The starting design is a nanobody set against a response regulator from an unclassified Hydrogenophaga.

Target: MTLEEKAGTSEDLTFMVVDDDQVLVHALARALRPLGKVAFSNNFDSVHLTASSAKPRVMLIDIDLPLVTGIEIARRIRSNQEMDLVYILMMTSHRSEAVLKQVAGLDVDGLLEKPIDIPALLVRVKAFLSEPRRGPPSSGN

Starting nanobody: QVQLQESGGGLVQPGGSLRLSCAASGTPFSIDIVGWYRQAPGKERELVASILDGRIPGYAESVEGRFTISRDNVKNTLYLQMNSLKPEDTAMYYCRDRGYRSWGQGTQVTVSS

Folding the sequences together gives this model.
Amino acid sequence: MTLEEKAGTSEDLTFMVVDDDQVLVHALARALRPLGKVAFSNNFDSVHLTASSAKPRVMLIDIDLPLVTGIEIARRIRSNQEMDLVYILMMTSHRSEAVLKQVAGLDVDGLLEKPIDIPALLVRVKAFLSEPRRGPPSSGN
Amino acid sequence: QVQLQESGGGLVQPGGSLRLSCAASGTPFSIDIVGWYRQAPGKERELVASILDGRIPGYAESVEGRFTISRDNVKNTLYLQMNSLKPEDTAMYYCRDRGYRSWGQGTQVTVSS
């Protein structure tokens, strides 16, 4: 299913989930829906463009995707300064040292190990959503 | 609520070294991602180095091999050892704790040729 495009609705997208595991995507969408609007994408090579348009508050990005890695997707997203405030959580099935070093070199907000602890994720995401949206000091931009 | 204070910046010759410190107060650093960013005049802020899960360092390509990030959990302090400094390293350096989405006030590093 293609990512839902903005259609002039007054509702902002809260979550975007980027994972090819449909069972996990469905479970995440069900768990996150009480907190805000959820979208997912089947077009991993262009999801960074869709995210730039939709500007979700939170993105969950699996590292191991077909044809393009979640690492590359996150890098593309952060190349757009307008996306600096998006809360990006990477997801992985393995916490190998190579994966950990790649994620530590990304401008992302965290790394989740699969199987995802959904209650812990909800606590973390609720905390983020309840905070005022902060950027760096405005005069130093 | 964590509060972050950077120190250790200054004026240094090319090829020199500096060690930046970032003291966290209020609460300890998070276990998520804490790191250093920099912003040169007229440029966008960029990631310099970070520590994931309190132990795994990562570096921007432009500083790898020259800079070393470390964390002292007893002193609740994040460090950036900067060696072989170049004029292009001139910037305001900021500490950030992404787990609490907090920034420091910044410390100026100037590498004059």
């Amino acid at each position: 299913m293609t990512l839902e495009e903005k259609a002039g609705t007054s509702e902002d997208l809260t979550f975007m989930v980027v994972d090819d595991d449909q069972v996990l995507v469905h479970a995440l969408a069900r768990a996150l829906r009480p907190l805000g609007k959820v979208a997912f994408s089947n077009n991993f090579d262009s999801v960074h463009l869709t995210a730039s348009s939709a500007k979700p508050r939170v993105m969950l990005i699996d590292i191991d995707l077909p044809l393009v890695t979640g690492i590359e997707i996150a890098r593309r997203i952060r190349s757009n300064q307008e996306m600096d405030l998006v809360y990006i959580l990477m997801m992985t099935s393995h916490r190998s040292e190579a994966v950990l070093k790649q994620v530590a070199g990304l401008d992302v907000d965290g790394l989740l190990e699969k199987p995802i602890d959904i209650p812990a994720l909800l606590v973390r995401v609720k905390a983020f959503l309840s905070e005022p949206r902060r950027g760096p000091p405005s005069s130093g931009n | 609520q964590v509060q972050l204070q950077e120190s250790g910046g200054g004026l240094v010759q090319p090829g020199g070294s500096l060690r930046l410190s970032c003291a966290a107060s209020g609460t300890p650093f998070s276990i998520d991602i804490v790191g250093w960013y920099r912003q040169a005049p007229g440029k966008e802020r960029e990631l310099v180095a970070s520590i994931l899960d309190g132990r795994i360092p990562g570096y921007a390509e432009s500083v790898e091999g020259r800079f070393t990030i470390s964390r002292d959990n007893v002193k609740n302090t994040l460090y950036l050892q900067m060696n072989s400094l170049k004029p292009e390293d001139t910037a305001m350096y900021y500490c950030r704790d992404r787990g609490y989405r907090s920034w420091g006030q910044g410390t100026q590093v100037t590498v004059s040729s």

All structures and binding effects here, however plausible, are computed rather than measured. Numbering runs sequentially along each chain, without an antibody scheme.

The binder's CDR2 rests Leu52 and Ile56 on the target helix around Leu100 and Ala104. In CDR1, Asp32 pairs with target Arg124, and Ile33 lies against target Val108 and Asp109. In CDR3, Arg98 forms salt bridges with target Asp107 and Asp109.

Does swapping isoleucine 33 to asparagine make binding tighter or looser?

Prediction: tighter. Isoleucine only leans on the target loop, whereas Asn33 hydrogen-bonds to the backbone of target Val108 and pairs backbone to backbone with Asp109. This exposed backbone probably suits a polar partner. The variant becomes the working design.

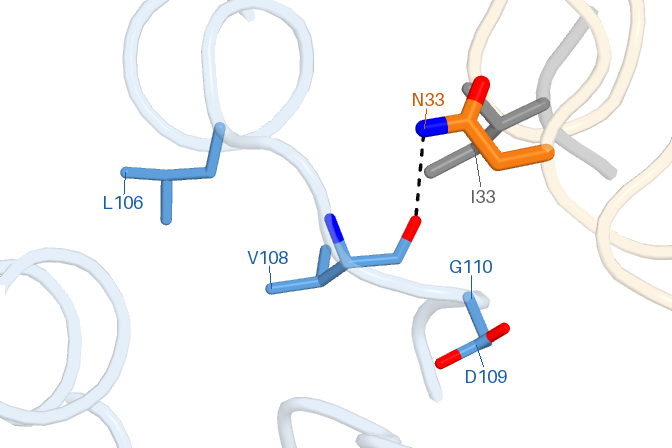
Isoleucine 33 (gray) to asparagine (orange), with target residues including Val108 and Asp109 in blue. The close-ups each come from a single predicted structure, whose polar contacts are dashed; only those that persist from model to model count as bonds in the text.

Is binding impaired by isoleucine 56 to lysine?

Prediction: yes, severely. Ile56 sits against target Leu100, while lysine gives up that contact and only grazes Ala104. A charged tip seems a poor match for this hydrophobic patch, so Ile56 stays.

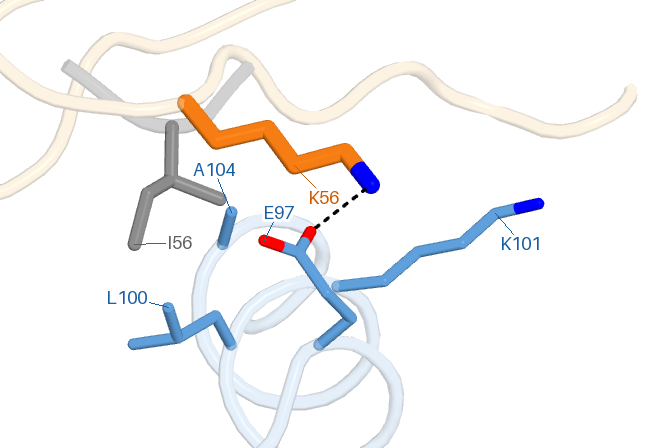
Isoleucine 56 to lysine, near target Leu100, Lys101 and Ala104.

With arginine 98 to serine, does the nanobody bind less or more avidly?

Prediction: less avidly. In the working design, Arg98 forms salt bridges with target Asp84, Asp107 and Asp109. Serine hydrogen-bonds to Asp109 but lacks the charge and reach to serve the whole acidic cluster, which likely explains the loss. We keep Arg98.

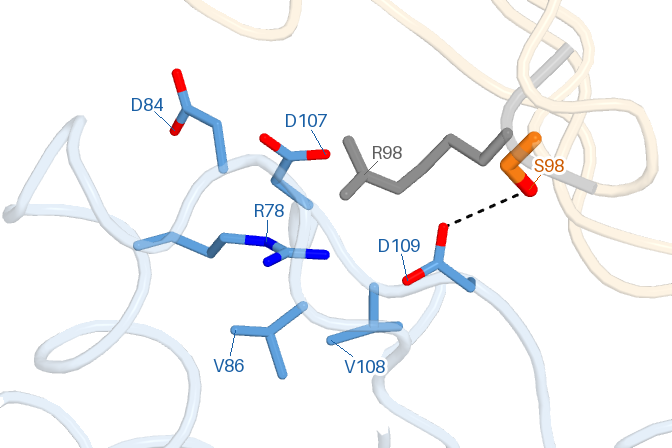
Arginine 98 to serine, among target Asp84, Asp107 and Asp109.

Does arginine 101 to methionine undermine the working design?

Prediction: no, it keeps pace. This CDR3 arginine hydrogen-bonds to the backbone of target Glu131 and Pro132, but lies near the target's positive Arg57 and Arg133. Methionine rests on target Leu85 and Arg133. Lost bonds and relieved repulsion may cancel, and the swap is not adopted.

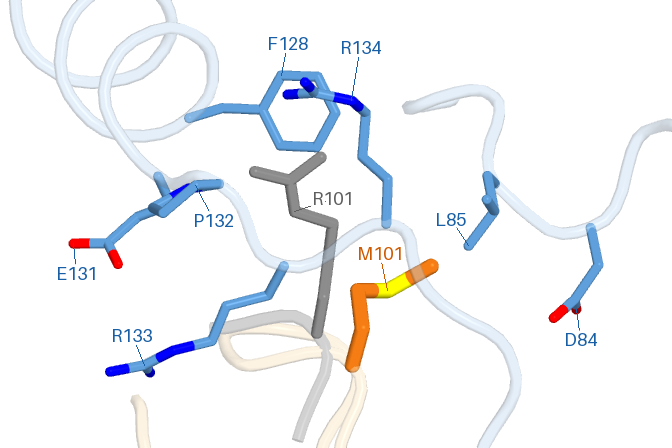
Arginine 101 to methionine, near target Leu85, Glu131 and Arg133.

If we swap arginine 98 to lysine, do we lose affinity?

Prediction: yes, affinity falls. Lysine keeps the salt bridge to target Asp107 but loses those to Asp84 and Asp109. Charge alone appears insufficient, since arginine's broad guanidinium group can engage several partners at once. Arg98 remains.

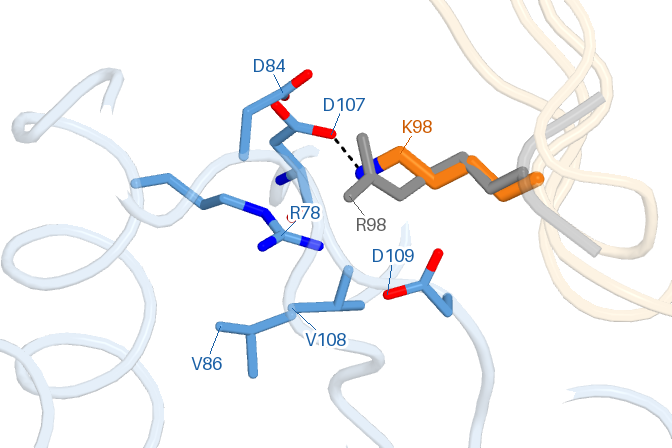
Arginine 98 to lysine, among target Asp84, Asp107 and Asp109.

Is serine 50 to leucine expected to enhance or reduce affinity?

Prediction: reduce it. Ser50 in CDR2 hydrogen-bonds to the backbone of target Ala104, while leucine merely brushes Ala104, Leu106 and Asp107. The larger side chain apparently finds no snug fit, so serine stays.

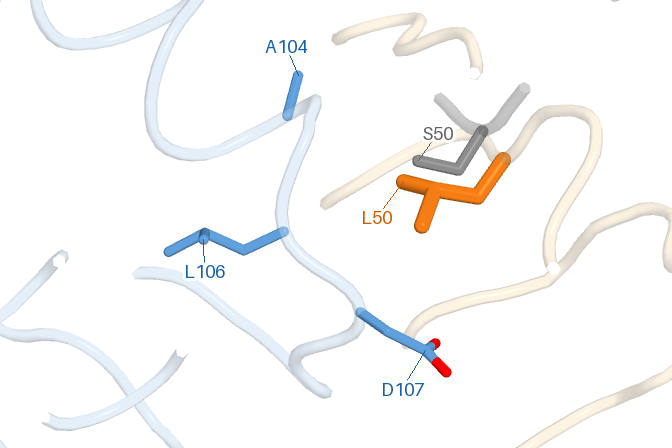
Serine 50 to leucine, beside target Ala104, Leu106 and Asp107.

Would you say arginine 96 to isoleucine tightens or loosens binding?

Prediction: it loosens it. Arg96 in CDR3 forms a salt bridge with target Asp84, and isoleucine makes no lasting contact. Removing a positive charge beside the acidic cluster is the likely cost, and we retain Arg96.

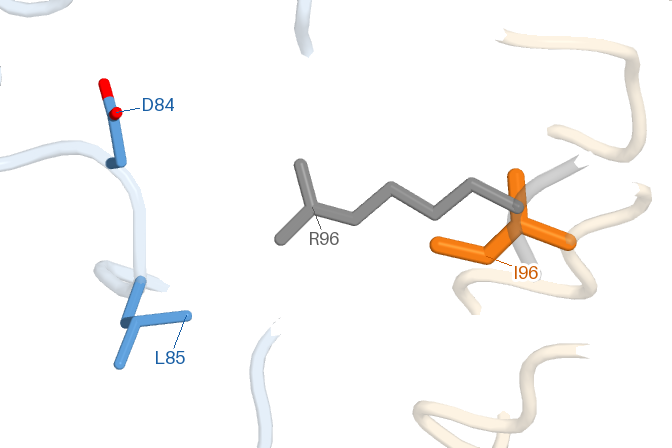
Arginine 96 to isoleucine, near target Asp84 and Leu85.

Is binding impaired by tyrosine 100 to arginine?

Prediction: not at all; it is enhanced. This CDR3 tyrosine skims target Glu131 and Arg134, and arginine only skims Glu131. Elsewhere, binder Glu64 gains a salt bridge to target Lys101, but the local contacts do not explain the gain. Arg100 joins Asn33 in the working design.

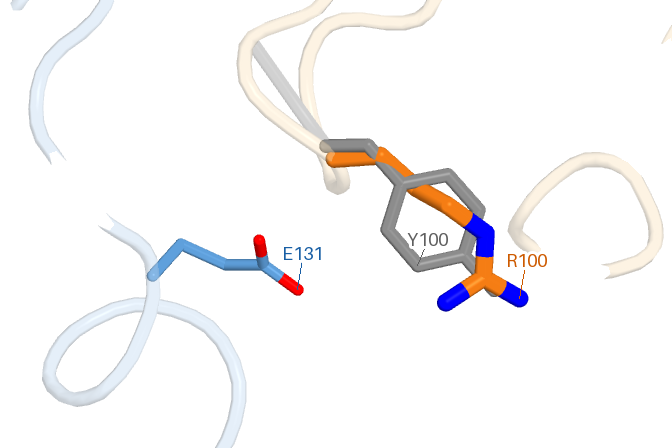
Tyrosine 100 to arginine, near target Glu131.

Does returning asparagine 33 to isoleucine give less or more avid binding?

Prediction: less avid. Isoleucine touches target Val108, Asp109 and Gly110, but the hydrogen bonds to the target backbone disappear. Packing seems a poor substitute for them, so Asn33 stays.

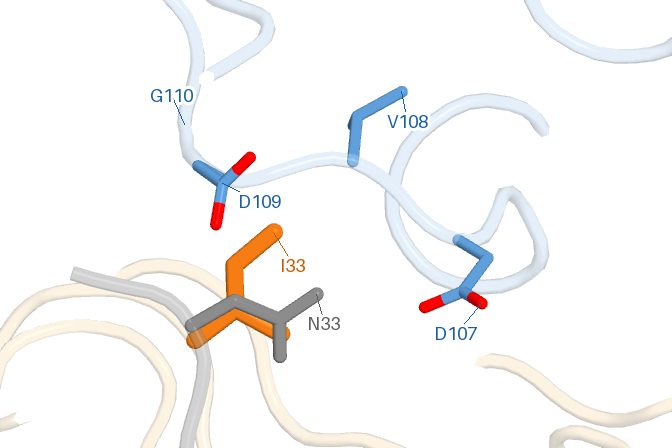
Asparagine 33 to isoleucine, against target Val108, Asp109 and Gly110.

Does leucine 52 to valine undermine the working design?

Prediction: no, it holds about level. Leucine contacts target Val103, Ala104 and Gly110, while the shorter valine keeps only Gly110. Binder Ile56 picks up target Ala104 and Leu111, which may compensate. We carry on with Leu52.

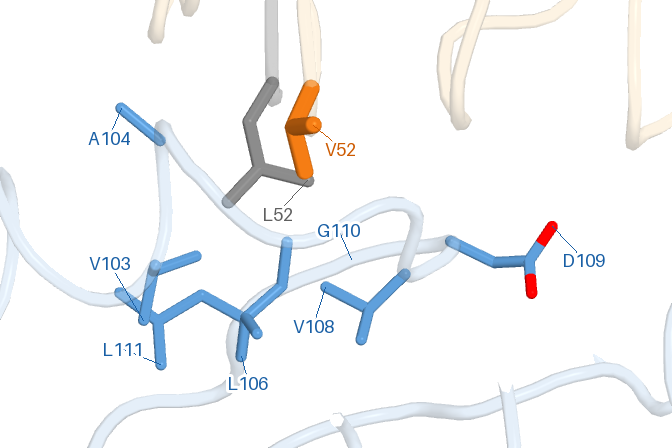
Leucine 52 to valine, near target Val103, Ala104 and Gly110.

If we swap arginine 98 to tryptophan, do we lose affinity?

Prediction: yes, a great deal. The variant cannot be placed reliably on the target, so its contacts are unknown. Presumably a bulky, neutral ring cannot replace arginine's salt bridges to the acidic cluster. Arg98 stays.

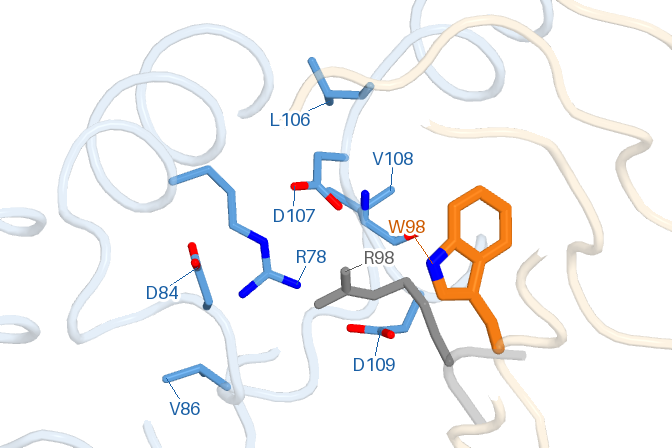
Arginine 98 to tryptophan, with target Asp84, Asp107 and Asp109.

Should we expect asparagine 33 to arginine to enhance or reduce affinity?

Prediction: neither. Arginine preserves the bonds to target Val108 and Asp109 and adds others to the backbone of Val103, Ala104 and Leu106. Binder Ser50 and Leu52 lose their hold on target Ala104, however, perhaps offsetting the additions. We keep Asn33.

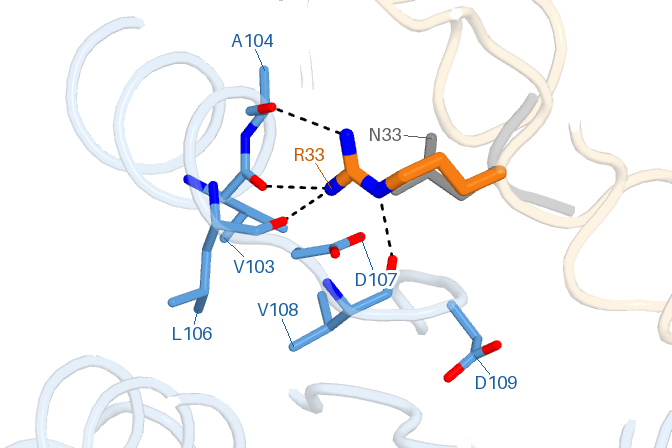
Asparagine 33 to arginine, near target Val103, Ala104, Val108 and Asp109.

With aspartate 32 to glutamine, is binding tighter or looser?

Prediction: looser. Both side chains hydrogen-bond to target Tyr87, but neutral glutamine only rests against target Arg124, where aspartate forms a salt bridge. The negative charge probably matters, and Asp32 remains.

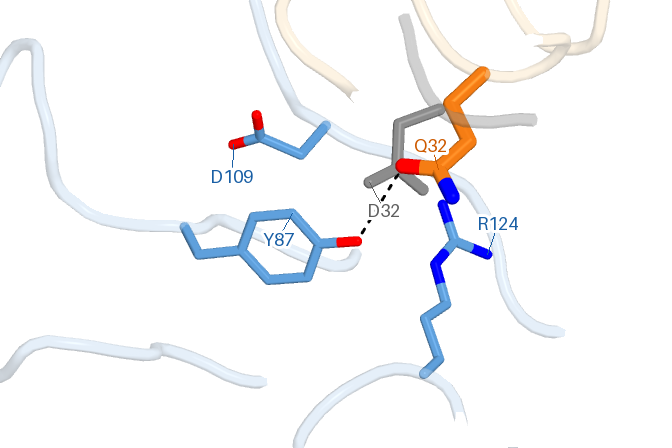
Aspartate 32 to glutamine, beside target Tyr87 and Arg124.

Is binding impaired by isoleucine 56 to leucine?

Prediction: no, it is preserved. Both lie against target Leu100. Taken with the lysine design, this suggests that hydrophobic character matters more here than exact branching. The working design keeps Ile56.

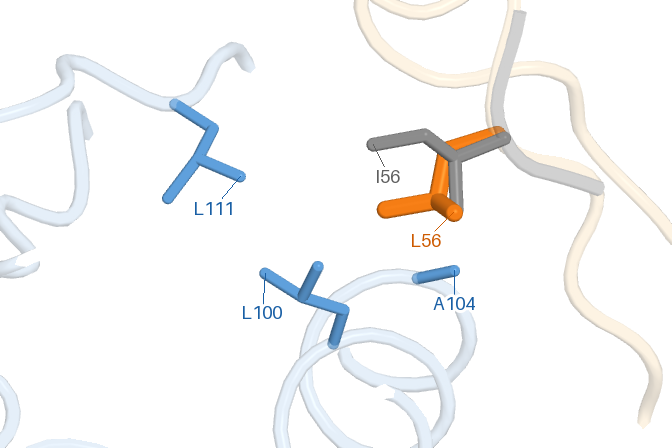
Isoleucine 56 to leucine, near target Leu100, Ala104 and Leu111.

May I ask whether glycine 58 to histidine gives less or more avid binding?

Prediction: more avid. Glycine, with no side chain, hardly reaches target Ala104 and Gly105 from CDR2, whereas histidine settles against both. Covering this end of the helix plausibly outweighs the loss of binder Ser50's hydrogen bond and Glu64's salt bridge. His58 enters the working design.

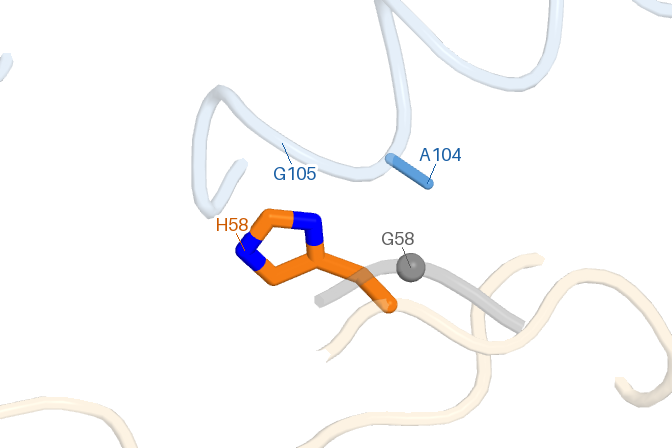
Glycine 58 to histidine, beside target Ala104 and Gly105.

With His58 in place, does asparagine 33 to isoleucine undermine the working design?

Prediction: yes, badly. Isoleucine touches only target Val108, and the backbone hydrogen bonds vanish. The nanobody also shifts, breaking the bonds from its Asp32 to target Tyr87 and its Tyr37 to target Asp107. Asn33 seems to anchor the pose, and it stays.

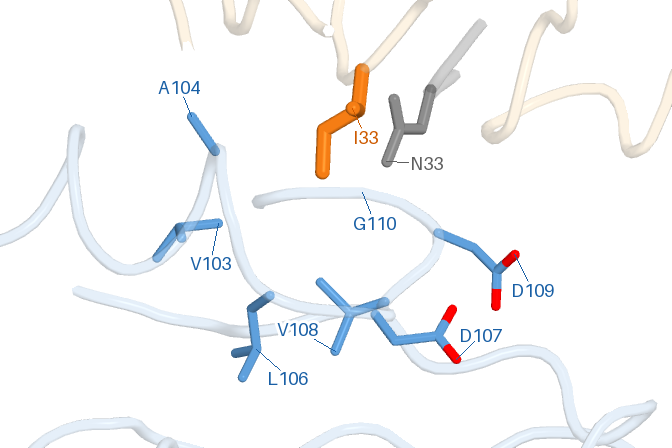
Asparagine 33 to isoleucine, near target Asp107, Val108 and Asp109.

If we now swap leucine 52 to valine, do we lose affinity?

Prediction: yes, affinity falls. Leucine now spans target Val103, Ala104, Gly110 and Leu111, while valine reaches only Ala104, so lost packing is the likely cause. The same swap is neutral without His58, a reminder that a swap's effect depends on its surroundings. Leu52 stays.

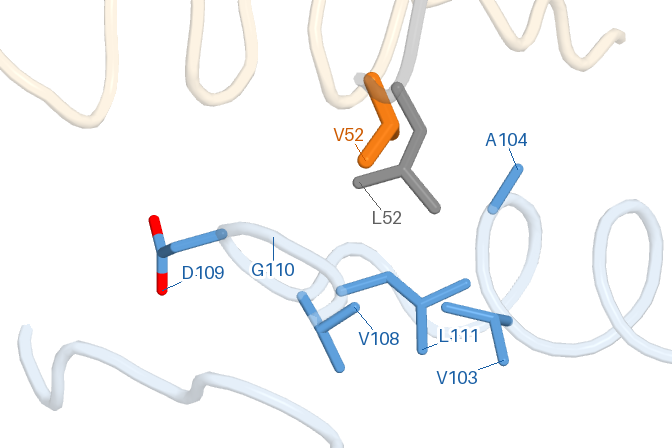
Leucine 52 to valine, near target Val103, Ala104, Gly110 and Leu111.

The best design overall combines isoleucine 33 to asparagine, tyrosine 100 to arginine and glycine 58 to histidine. It is predicted to bind far better than the start, with a confidently modelled interface.

Final nanobody: QVQLQESGGGLVQPGGSLRLSCAASGTPFSIDNVGWYRQAPGKERELVASILDGRIPHYAESVEGRFTISRDNVKNTLYLQMNSLKPEDTAMYYCRDRGRRSWGQGTQVTVSS

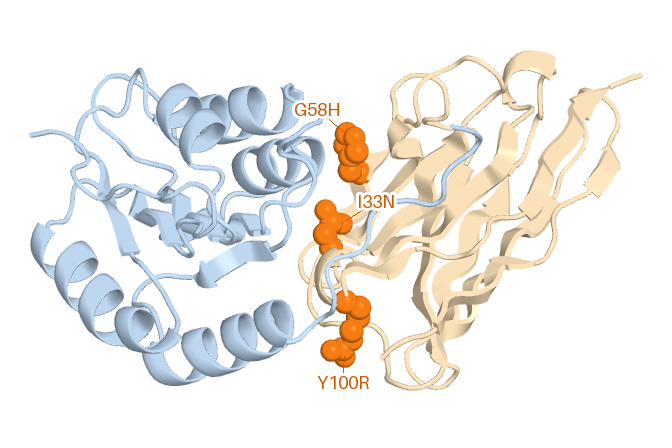
The whole final complex, with the target pale blue, the binder pale orange, and binder Asn33, His58 and Arg100 as orange spheres.

What, then, does this target want? The predictions favor arginines at binder positions 96 and 98 facing the target's acidic cluster of Asp84, Asp107 and Asp109, and aspartate at 32 opposite target Arg124. At 33 they favor a hydrogen-bond donor for the target backbone, with asparagine and arginine doing about equally well. Along the target helix they prefer leucine at 52, isoleucine or leucine at 56, and histidine over glycine at 58. Arginine is favored at 100 for unclear reasons, while 101 tolerates methionine.

They disfavor isoleucine at binder positions 33 and 96, glutamine at 32, leucine's bulk at 50, lysine at 56, and shortening 52 once His58 is present. They also disfavor every replacement tried for Arg98, even one that keeps its charge.